Side-chain choices in a minibinder against a MarR family regulator

An arginine on one of the target's helices sat where both helices of the starting minibinder reached it, with a salt bridge to its charged tip and other side chains resting against it. The target was a MarR family winged helix-turn-helix transcriptional regulator from Pseudomonadota, and the binder was 64 residues long.

Target sequence: MPDVNVTDKRISSPDPLVELADVTLRVARKLRGYPLQDPQIVPLSQLECLVLLHVERYPGVTPGDLGEELRLRSSNASTALRGLVEKGQLERRADESDGRIARLFLTPQAQHSIKTVRDTWRGLLAQAGLSGSDVLITLRTLTALDTSLAEP

Starting binder: GKKEAAIREEERLYLMVKKGLIENFKEYYPNEGDSSEAEYQEFISYLEELKKIYLAEVAKILAQ

The predicted pose of the binder on its target:
Amino acid sequence: MPDVNVTDKRISSPDPLVELADVTLRVARKLRGYPLQDPQIVPLSQLECLVLLHVERYPGVTPGDLGEELRLRSSNASTALRGLVEKGQLERRADESDGRIARLFLTPQAQHSIKTVRDTWRGLLAQAGLSGSDVLITLRTLTALDTSLAEP
Amino acid sequence: GKKEAAIREEERLYLMVKKGLIENFKEYYPNEGDSSEAEYQEFISYLEELKKIYLAEVAKILAQ
């Protein structure tokens, strides 16, 4: 008798790597969106968020070093920095030894906002009920991906 | 050999994740006493579990 399995008429199962990408993007969208329900949180682009968090880690970084470390084109870095300053998130201070060099620092408003965002993420992710092991395996996997992928 | 290279890659990944967890904890709790005892112990337990995951991966490589 001929094989009439209806599932053979469907396309093959989704590629797990493609599914991983799809799910990761959906989770990222939710993590970006939830903090914005707080009206005190200033909306930032993805690039502005990346830049802001880098300055948090490296207070006093120059725009040039920041662009190099994040592998950003200079126009993208300049646009993000200008936006962050205009939004009250960063300030520039002149370097003590060469006043032509700007160094970047978070404002107090930005420091408070980052804590609020992190508290929101902690609460949101905790409600998922993941085991500590699942959290750490996921973190390990995403770290390996982030490390291996070059900036576009 | 191949097993030794794979183990070195697992170690690099483990140390990178561990460093990130420690740095993030210090950024969130920059001064001694900023975290509660419960928050500190939770952080320590995450580091212990990360090590167990790493050792399990090494054991899998050695068993191949």
């Amino acid at each position: 008798m001929p094989d009439v399995n209806v599932t053979d008429k469907r396309i093959s199962s989704p590629d797990p790597l493609v599914e991983l990408a799809d799910v990761t993007l959906r989770v990222a969208r939710k993590l970006r969106g939830y903090p914005l329900q707080d009206p005190q949180i200033v909306p930032l682009s993805q690039l502005e968020c990346l830049v802001l968090l880098h300055v948090e880690r490296y207070p006093g970084v120059t725009p040039g070093d920041l662009g190099e470390e994040l592998r950003l084109r200079s126009s993208n870095a300049s646009t993000a920095l200008r936006g962050l300053v205009e939004k009250g998130q960063l300030e520039r201070r002149a370097d003590e030894s060469d006043g032509r060099i700007a160094r970047l620092f978070l404002t107090p408003q930005a420091q408070h906002s980052i804590k609020t965002v992190r508290d929101t993420w902690r609460g949101l992710l905790a409600q998922a009920g993941l085991s500590g092991s699942d959290v750490l395996i996921t973190l390990r996997t995403l770290t390996a991906l982030d490390t291996s992928l070059a900036e576009p | 050999g191949k097993k030794e290279a794979a183990i070195r890659e697992e170690e690099r990944l483990y140390l990178m994740v561990k460093k990130g967890l420690i740095e993030n904890f210090k950024e969130y709790y920059p001064n001694e006493g900023d975290s509660s005892e419960a928050e500190y112990q939770e952080f320590i337990s995450y580091l212990e579990e990360l090590k167990k995951i790493y050792l399990a991966e090494v054991a899998k490589i050695l068993a191949q």

All structures and binding verdicts here were predicted by modelling, and none was measured. Every mutation was made in the binder, and each mutant was built from and compared with the running best.

The predicted binding verdict on E23->N was an improvement. Glutamate had formed a salt bridge with target R57, whereas asparagine only grazed it. Exposed salt bridges often contribute little, but the contacts did not explain why losing this one helped. N23 was carried forward.

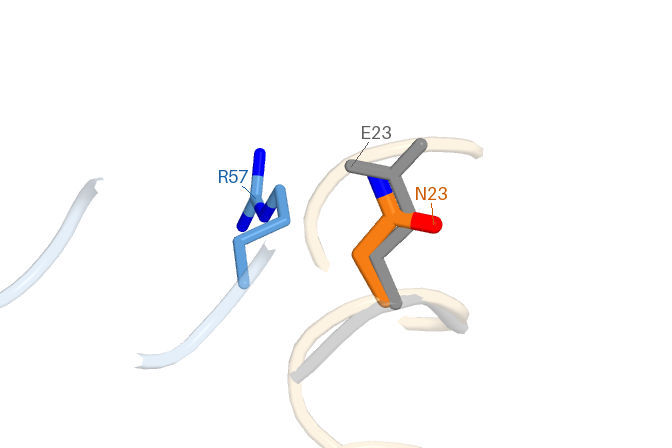
E23->N beside target R57, with the old side chain gray, the new one orange and target residues blue. Dashes in these pictures mark polar contacts in a single prediction; the text follows the consensus of the predictions, so the two can differ.

With L13->Y, the target was expected to be held more weakly. Leucine had nestled against target R140, T143 and A144. Tyrosine lost T143, perhaps because its ring was too bulky to sit the same way. Elsewhere, binder L50 gained contact with target L136, while binder Y28 and E57 lost their packing against target R118 and R140, respectively. Leucine stayed.

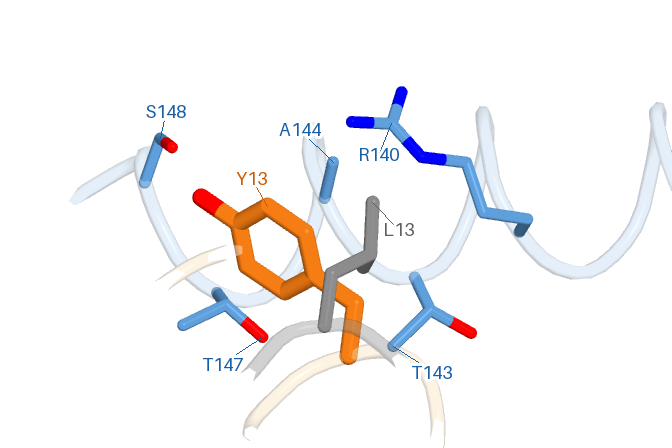
L13->Y among target R140, T143, A144 and T147.

When E48->K and L50->N were applied together, modelled binding weakened sharply. Binder E48 had made no lasting contact and L50 had only brushed target L136. The mutant could not be placed reliably and was dropped. A polar residue at 50 may have disturbed the binder's own packing, but neither mutation was tested alone.

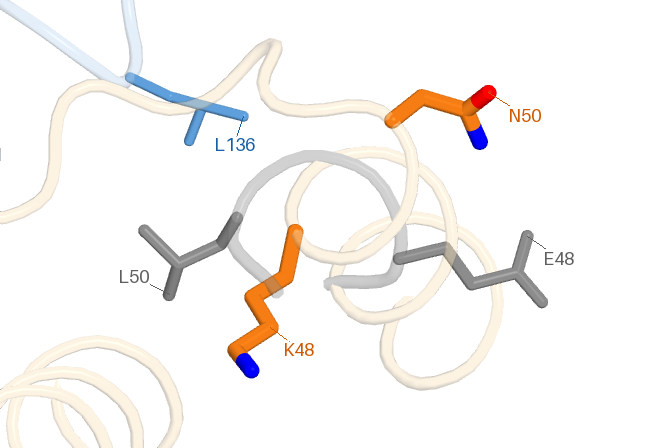
E48->K and L50->N laid onto the earlier pose, with target L136.

Taken on its own, E27->F appeared to favor binding strongly in the model. Glutamate had bridged to target R57 and R118, but also lay near the like charge of target E56. Phenylalanine instead lay against target I114, K115 and R118. Lysine and arginine have long hydrocarbon stems, so this charged-looking patch probably offered a good seat for a ring. Binder Y28 lost its packing on target R118, and binder K19 came near target R57. F27 joined the running best.

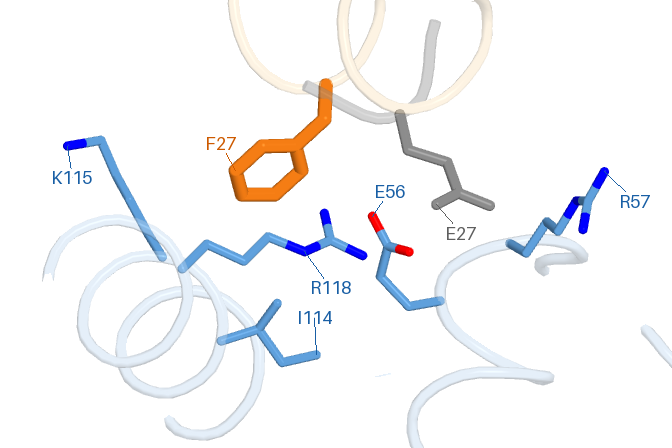
E27->F with target E56, R57, I114, K115 and R118.

For F27->R with E57->D, the computed verdict was much worse binding. Arginine gave up the ring's packing and put a positive charge near target R57 and R118. Binder D57 formed a salt bridge with target R140, where glutamate had simply packed, and binder V17 also reached that arginine. Position 27 looked the likelier culprit, though the pair could not establish that. Neither was kept.

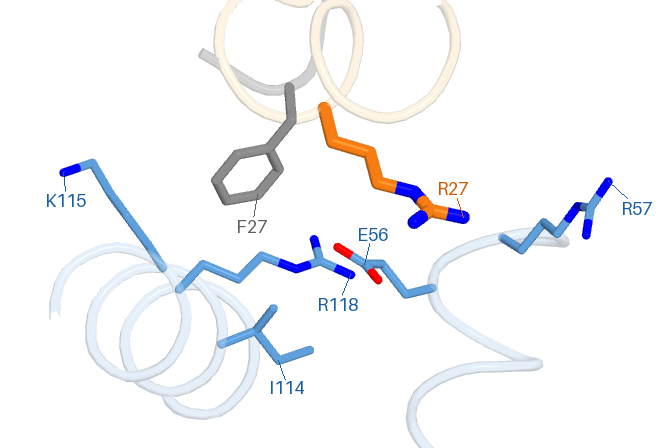
F27->R with target E56, R57, I114, K115 and R118.

A binder carrying N23->R was predicted to hold the target far more weakly. Asparagine had just touched target R57, and the mutant gave no dependable pose, so there were no new contacts to explain the loss. The running best stood.

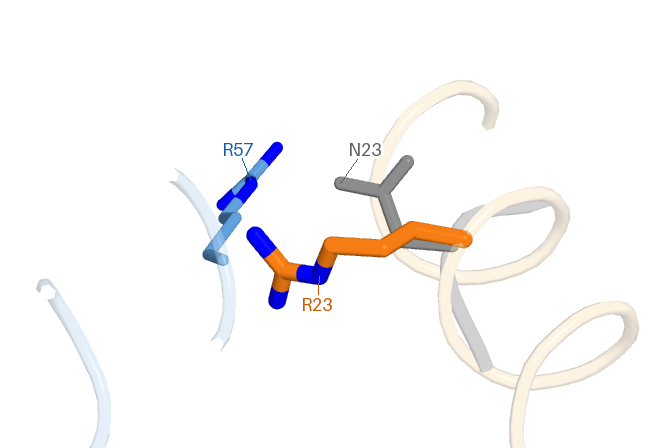
N23->R laid onto the earlier pose beside target R57.

When L13->Q was applied, predicted binding fell steeply. Glutamine kept contact with target A144 but lost R140 and T143, suggesting that a polar amide was a poor substitute for leucine's branched, nonpolar tip. It was discarded.

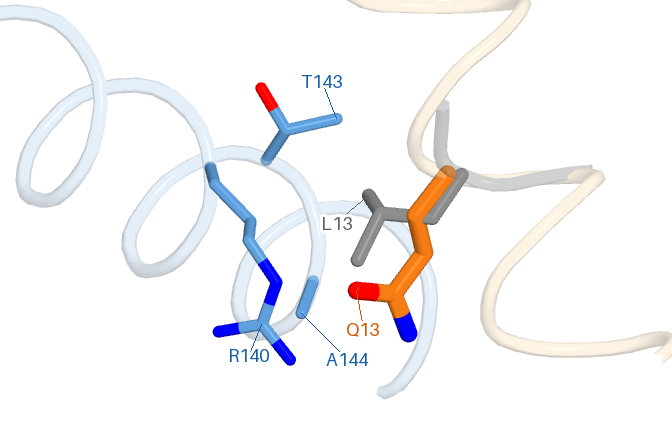
L13->Q against target R140, T143 and A144.

By itself, N23->I appeared to disfavor modelled binding heavily and was set aside. Asparagine's light touch on target R57 gave way to a complex too uncertain to interpret, leaving the cause open.

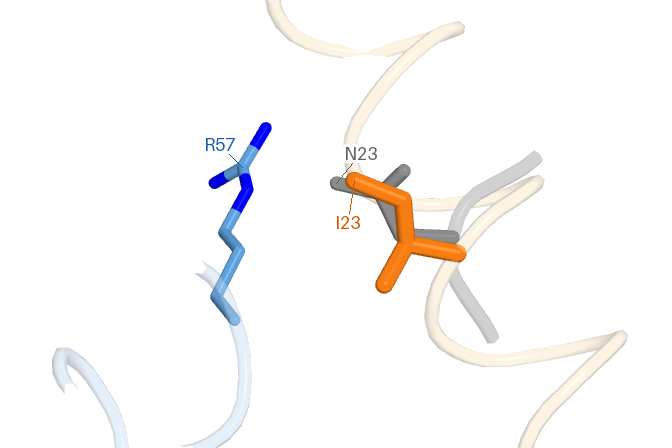
N23->I overlaid on the earlier pose near target R57.

The predicted verdict on E49->F was a large loss. Glutamate had packed against target S133 and L136 and hydrogen-bonded to S133. Phenylalanine kept the packing, and binder L21 gained contact with target L136, but the ring could not make the hydrogen bond. That suggested a preference for a polar partner here, and E49 stayed.

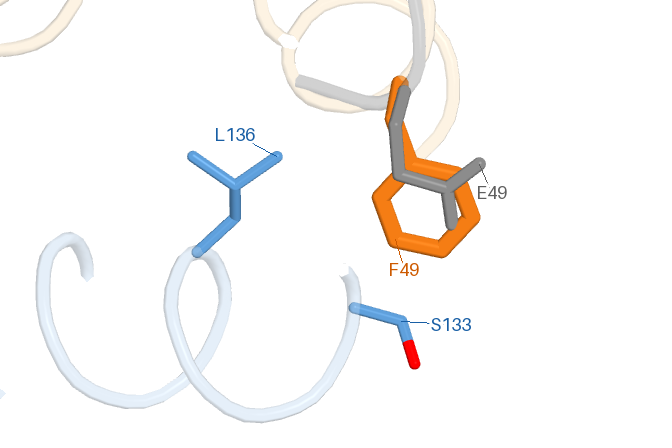
E49->F next to target S133 and L136.

With Y46->R and L50->W, the expected hold on the target was far weaker. Tyrosine had covered target G132 and L136, with the leucine just reaching L136, and no trustworthy pose emerged for the mutant. Either a charge on this uncharged patch or crowding by tryptophan could have been responsible. Both were dropped.

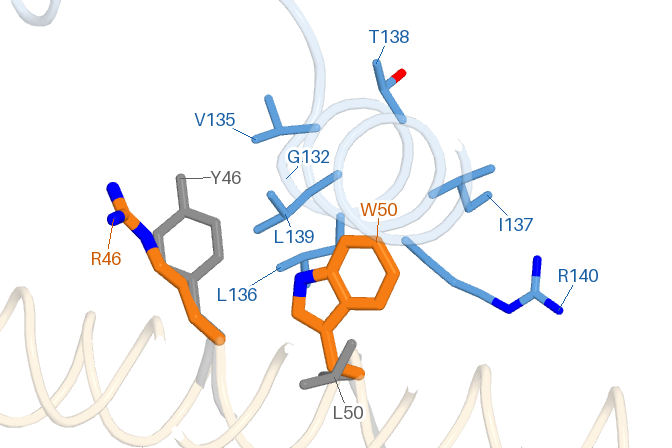
Y46->R and L50->W laid onto the earlier pose, with target residues including G132, L136 and L139.

When F27->Q was applied, computed binding weakened. Glutamine merely skimmed target E56, R57 and R118, in place of the ring's packing on I114, K115 and R118. Since glutamine is also neutral, phenylalanine's advantage probably went beyond avoiding repulsion from target E56. The ring stayed.

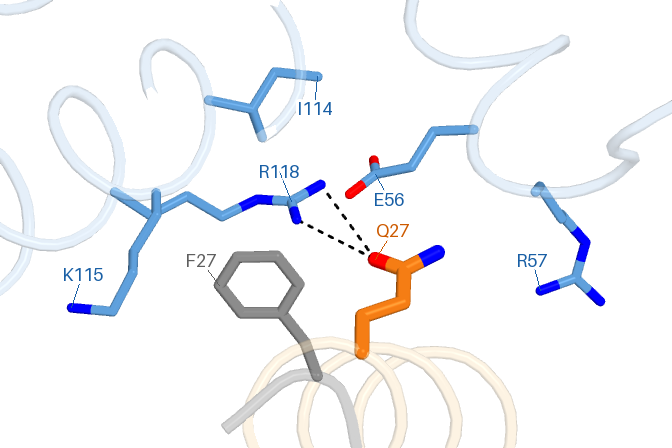
F27->Q with target E56, R57, I114, K115 and R118.

Taken alone, M16->H appeared roughly neutral for predicted binding. Methionine had lain across target T143 and T147, while histidine kept only T143, so the reach to T147 seemed dispensable. The running best retained methionine.

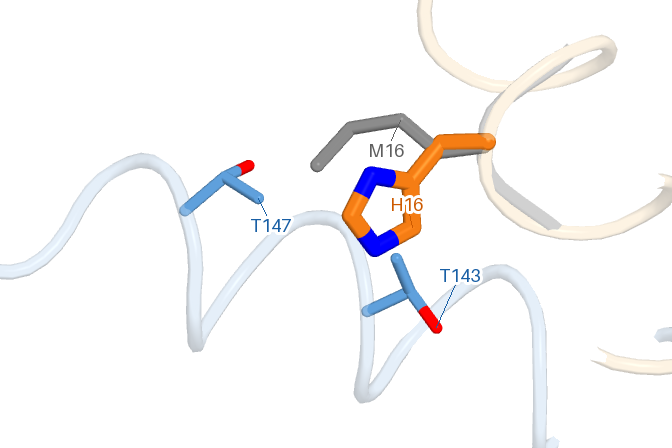
M16->H beside target T143 and T147.

For R12->T with Y46->F, the modelled verdict was much worse binding. Binder R12 had no regular partner on the target, while Y46 had rested on target G132 and L136. The mutant's position was uncertain, and it was not kept. It would be tempting to blame the missing hydroxyl, but threonine is a poorer helix former than arginine, and the two effects were not separated.

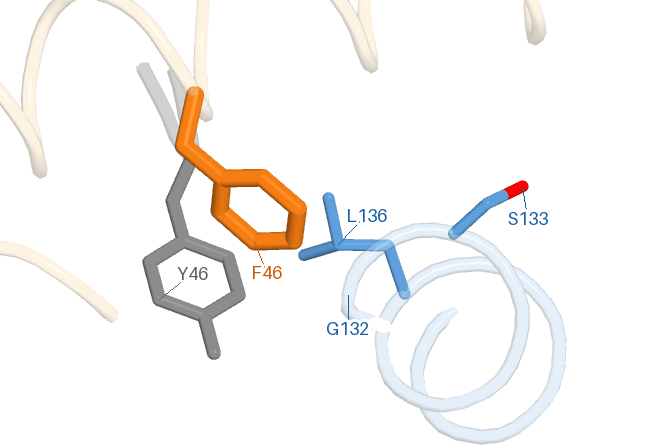
Y46->F overlaid on the earlier pose with target G132, S133 and L136.

With K19->L and Y28->R, the target was expected to be held much more loosely. Lysine had sat near the like charge of target R57, and tyrosine had hydrogen-bonded to target D119. No reliable pose resulted, and the pair was rejected. Target R118 and R122 flank D119 and might have repelled an incoming arginine, though K19->L could also have contributed.

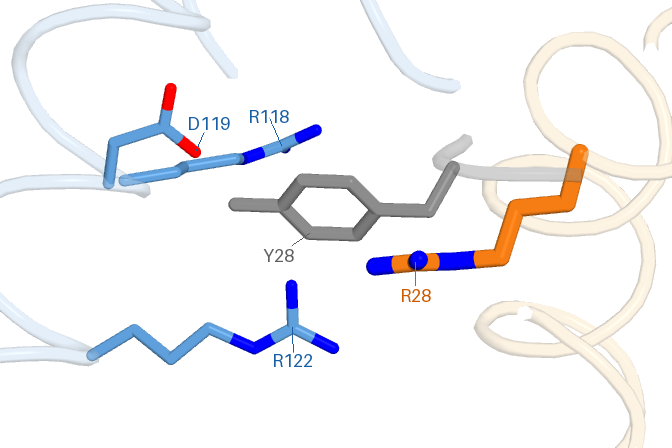
Y28->R laid onto the earlier pose with target R118, D119 and R122.

When M16->D and Y28->K were applied, predicted binding dropped sharply. Aspartate hardly reached target T143 and T147, where methionine had packed. Lysine lost tyrosine's hydrogen bond to target D119 and lay against the like charge of target R122. Each was a plausible cost, and neither was carried forward.

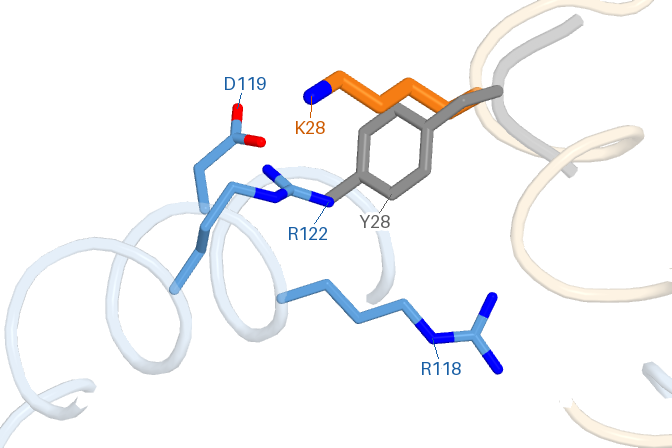
Y28->K with target R118, D119 and R122.

Taken together, N23->R and N31->K appeared to favor binding in the model. Where asparagine had grazed target R57, arginine packed against it despite their shared charge, and binder K19 was no longer close to it. Binder K31, in the loop, made no persistent target contact, just like the asparagine before it. Arginines can stack, but N23->R alone had fared far worse, so its value evidently depended on K31 in a way the contacts did not explain. Both entered the running best.

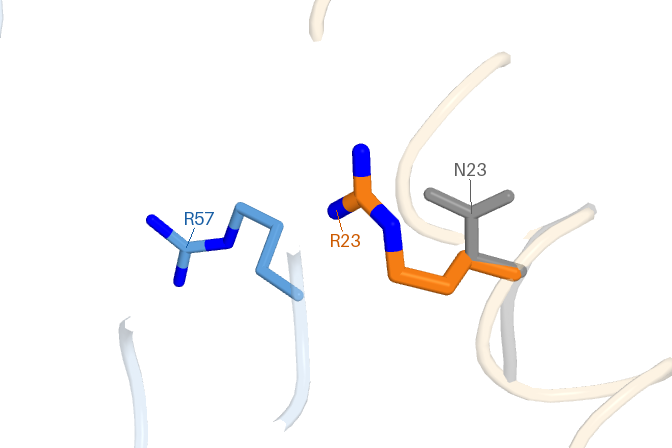
N23->R beside target R57.

The computed verdict on E10->K was worse binding. A salt bridge with target R140 became a close approach of positive charges, which probably accounted for the loss. E10 was retained.

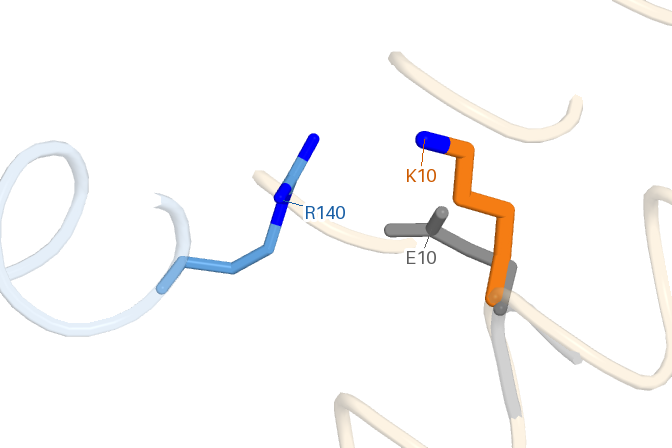
E10->K beside target R140.

With L13->S, the predicted hold was far weaker. Serine hydrogen-bonded to the backbone of target R140 but gave up leucine's packing on R140, T143 and A144. The pose shifted, separating binder L21 from target L139 and binder F27 from target I114 and K115. Leucine seemed to help seat the whole helix, and it stayed.

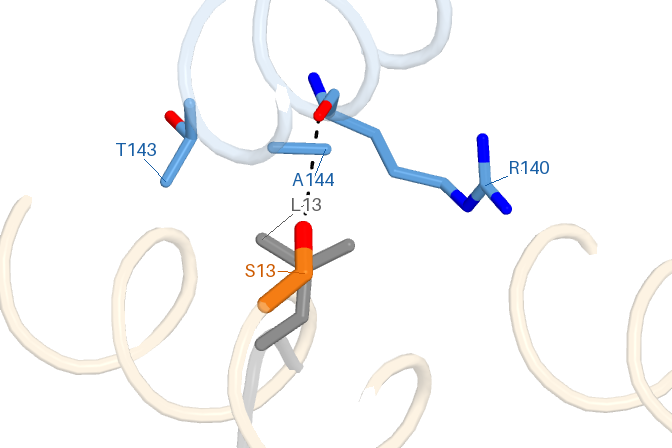
L13->S against target R140, T143 and A144.

When F27->E restored the starting residue, modelled binding weakened greatly. Glutamate formed a salt bridge with target R118 but again sat near target E56, and the packing on I114, K115 and R118 was gone. The bridge apparently could not repay those costs, so F27 remained.

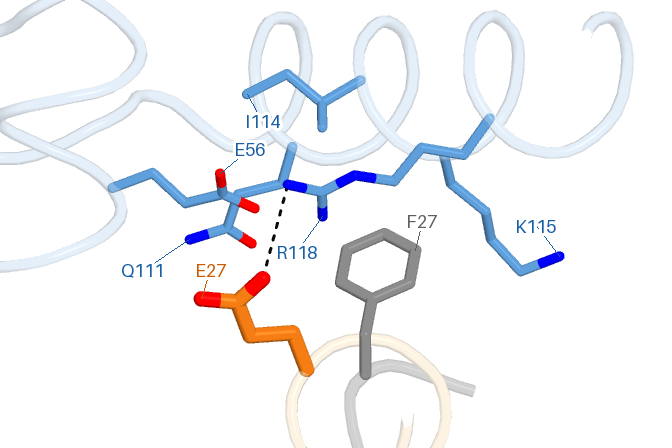
F27->E with target E56, Q111, I114, K115 and R118.

The best design overall carried E23->R, E27->F and N31->K relative to the start. It was predicted to bind far better than the starting binder, with a confidently modelled interface.

Final binder: GKKEAAIREEERLYLMVKKGLIRNFKFYYPKEGDSSEAEYQEFISYLEELKKIYLAEVAKILAQ

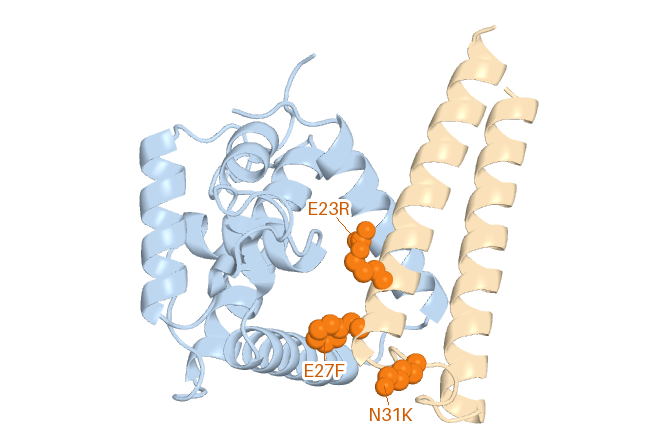
The final complex, with the target pale blue, the binder pale orange and side chains that differ from the start as orange spheres.

Against this target, the predictions favored an aromatic ring at binder position 27, lying on target I114, K115 and R118, over charged or polar side chains. They also favored leucine at 13, against target R140, T143 and A144, over bulkier or polar replacements. Glutamate suited position 10, opposite target R140, and position 49, beside target S133, while lysine at 10 and phenylalanine at 49 were choices to avoid. Position 16 accepted methionine or histidine.

The evidence for tyrosine at binder 28, bonded to target D119, and at 46, over target G132 and L136, was less direct, because both were replaced only in double mutants. Binder V17, L21, I53 and E57 completed the contact along target L136 to T143 but were not tested individually. At binder 23, the predictions preferred asparagine to glutamate or isoleucine, and favored arginine only when it came with lysine at 31.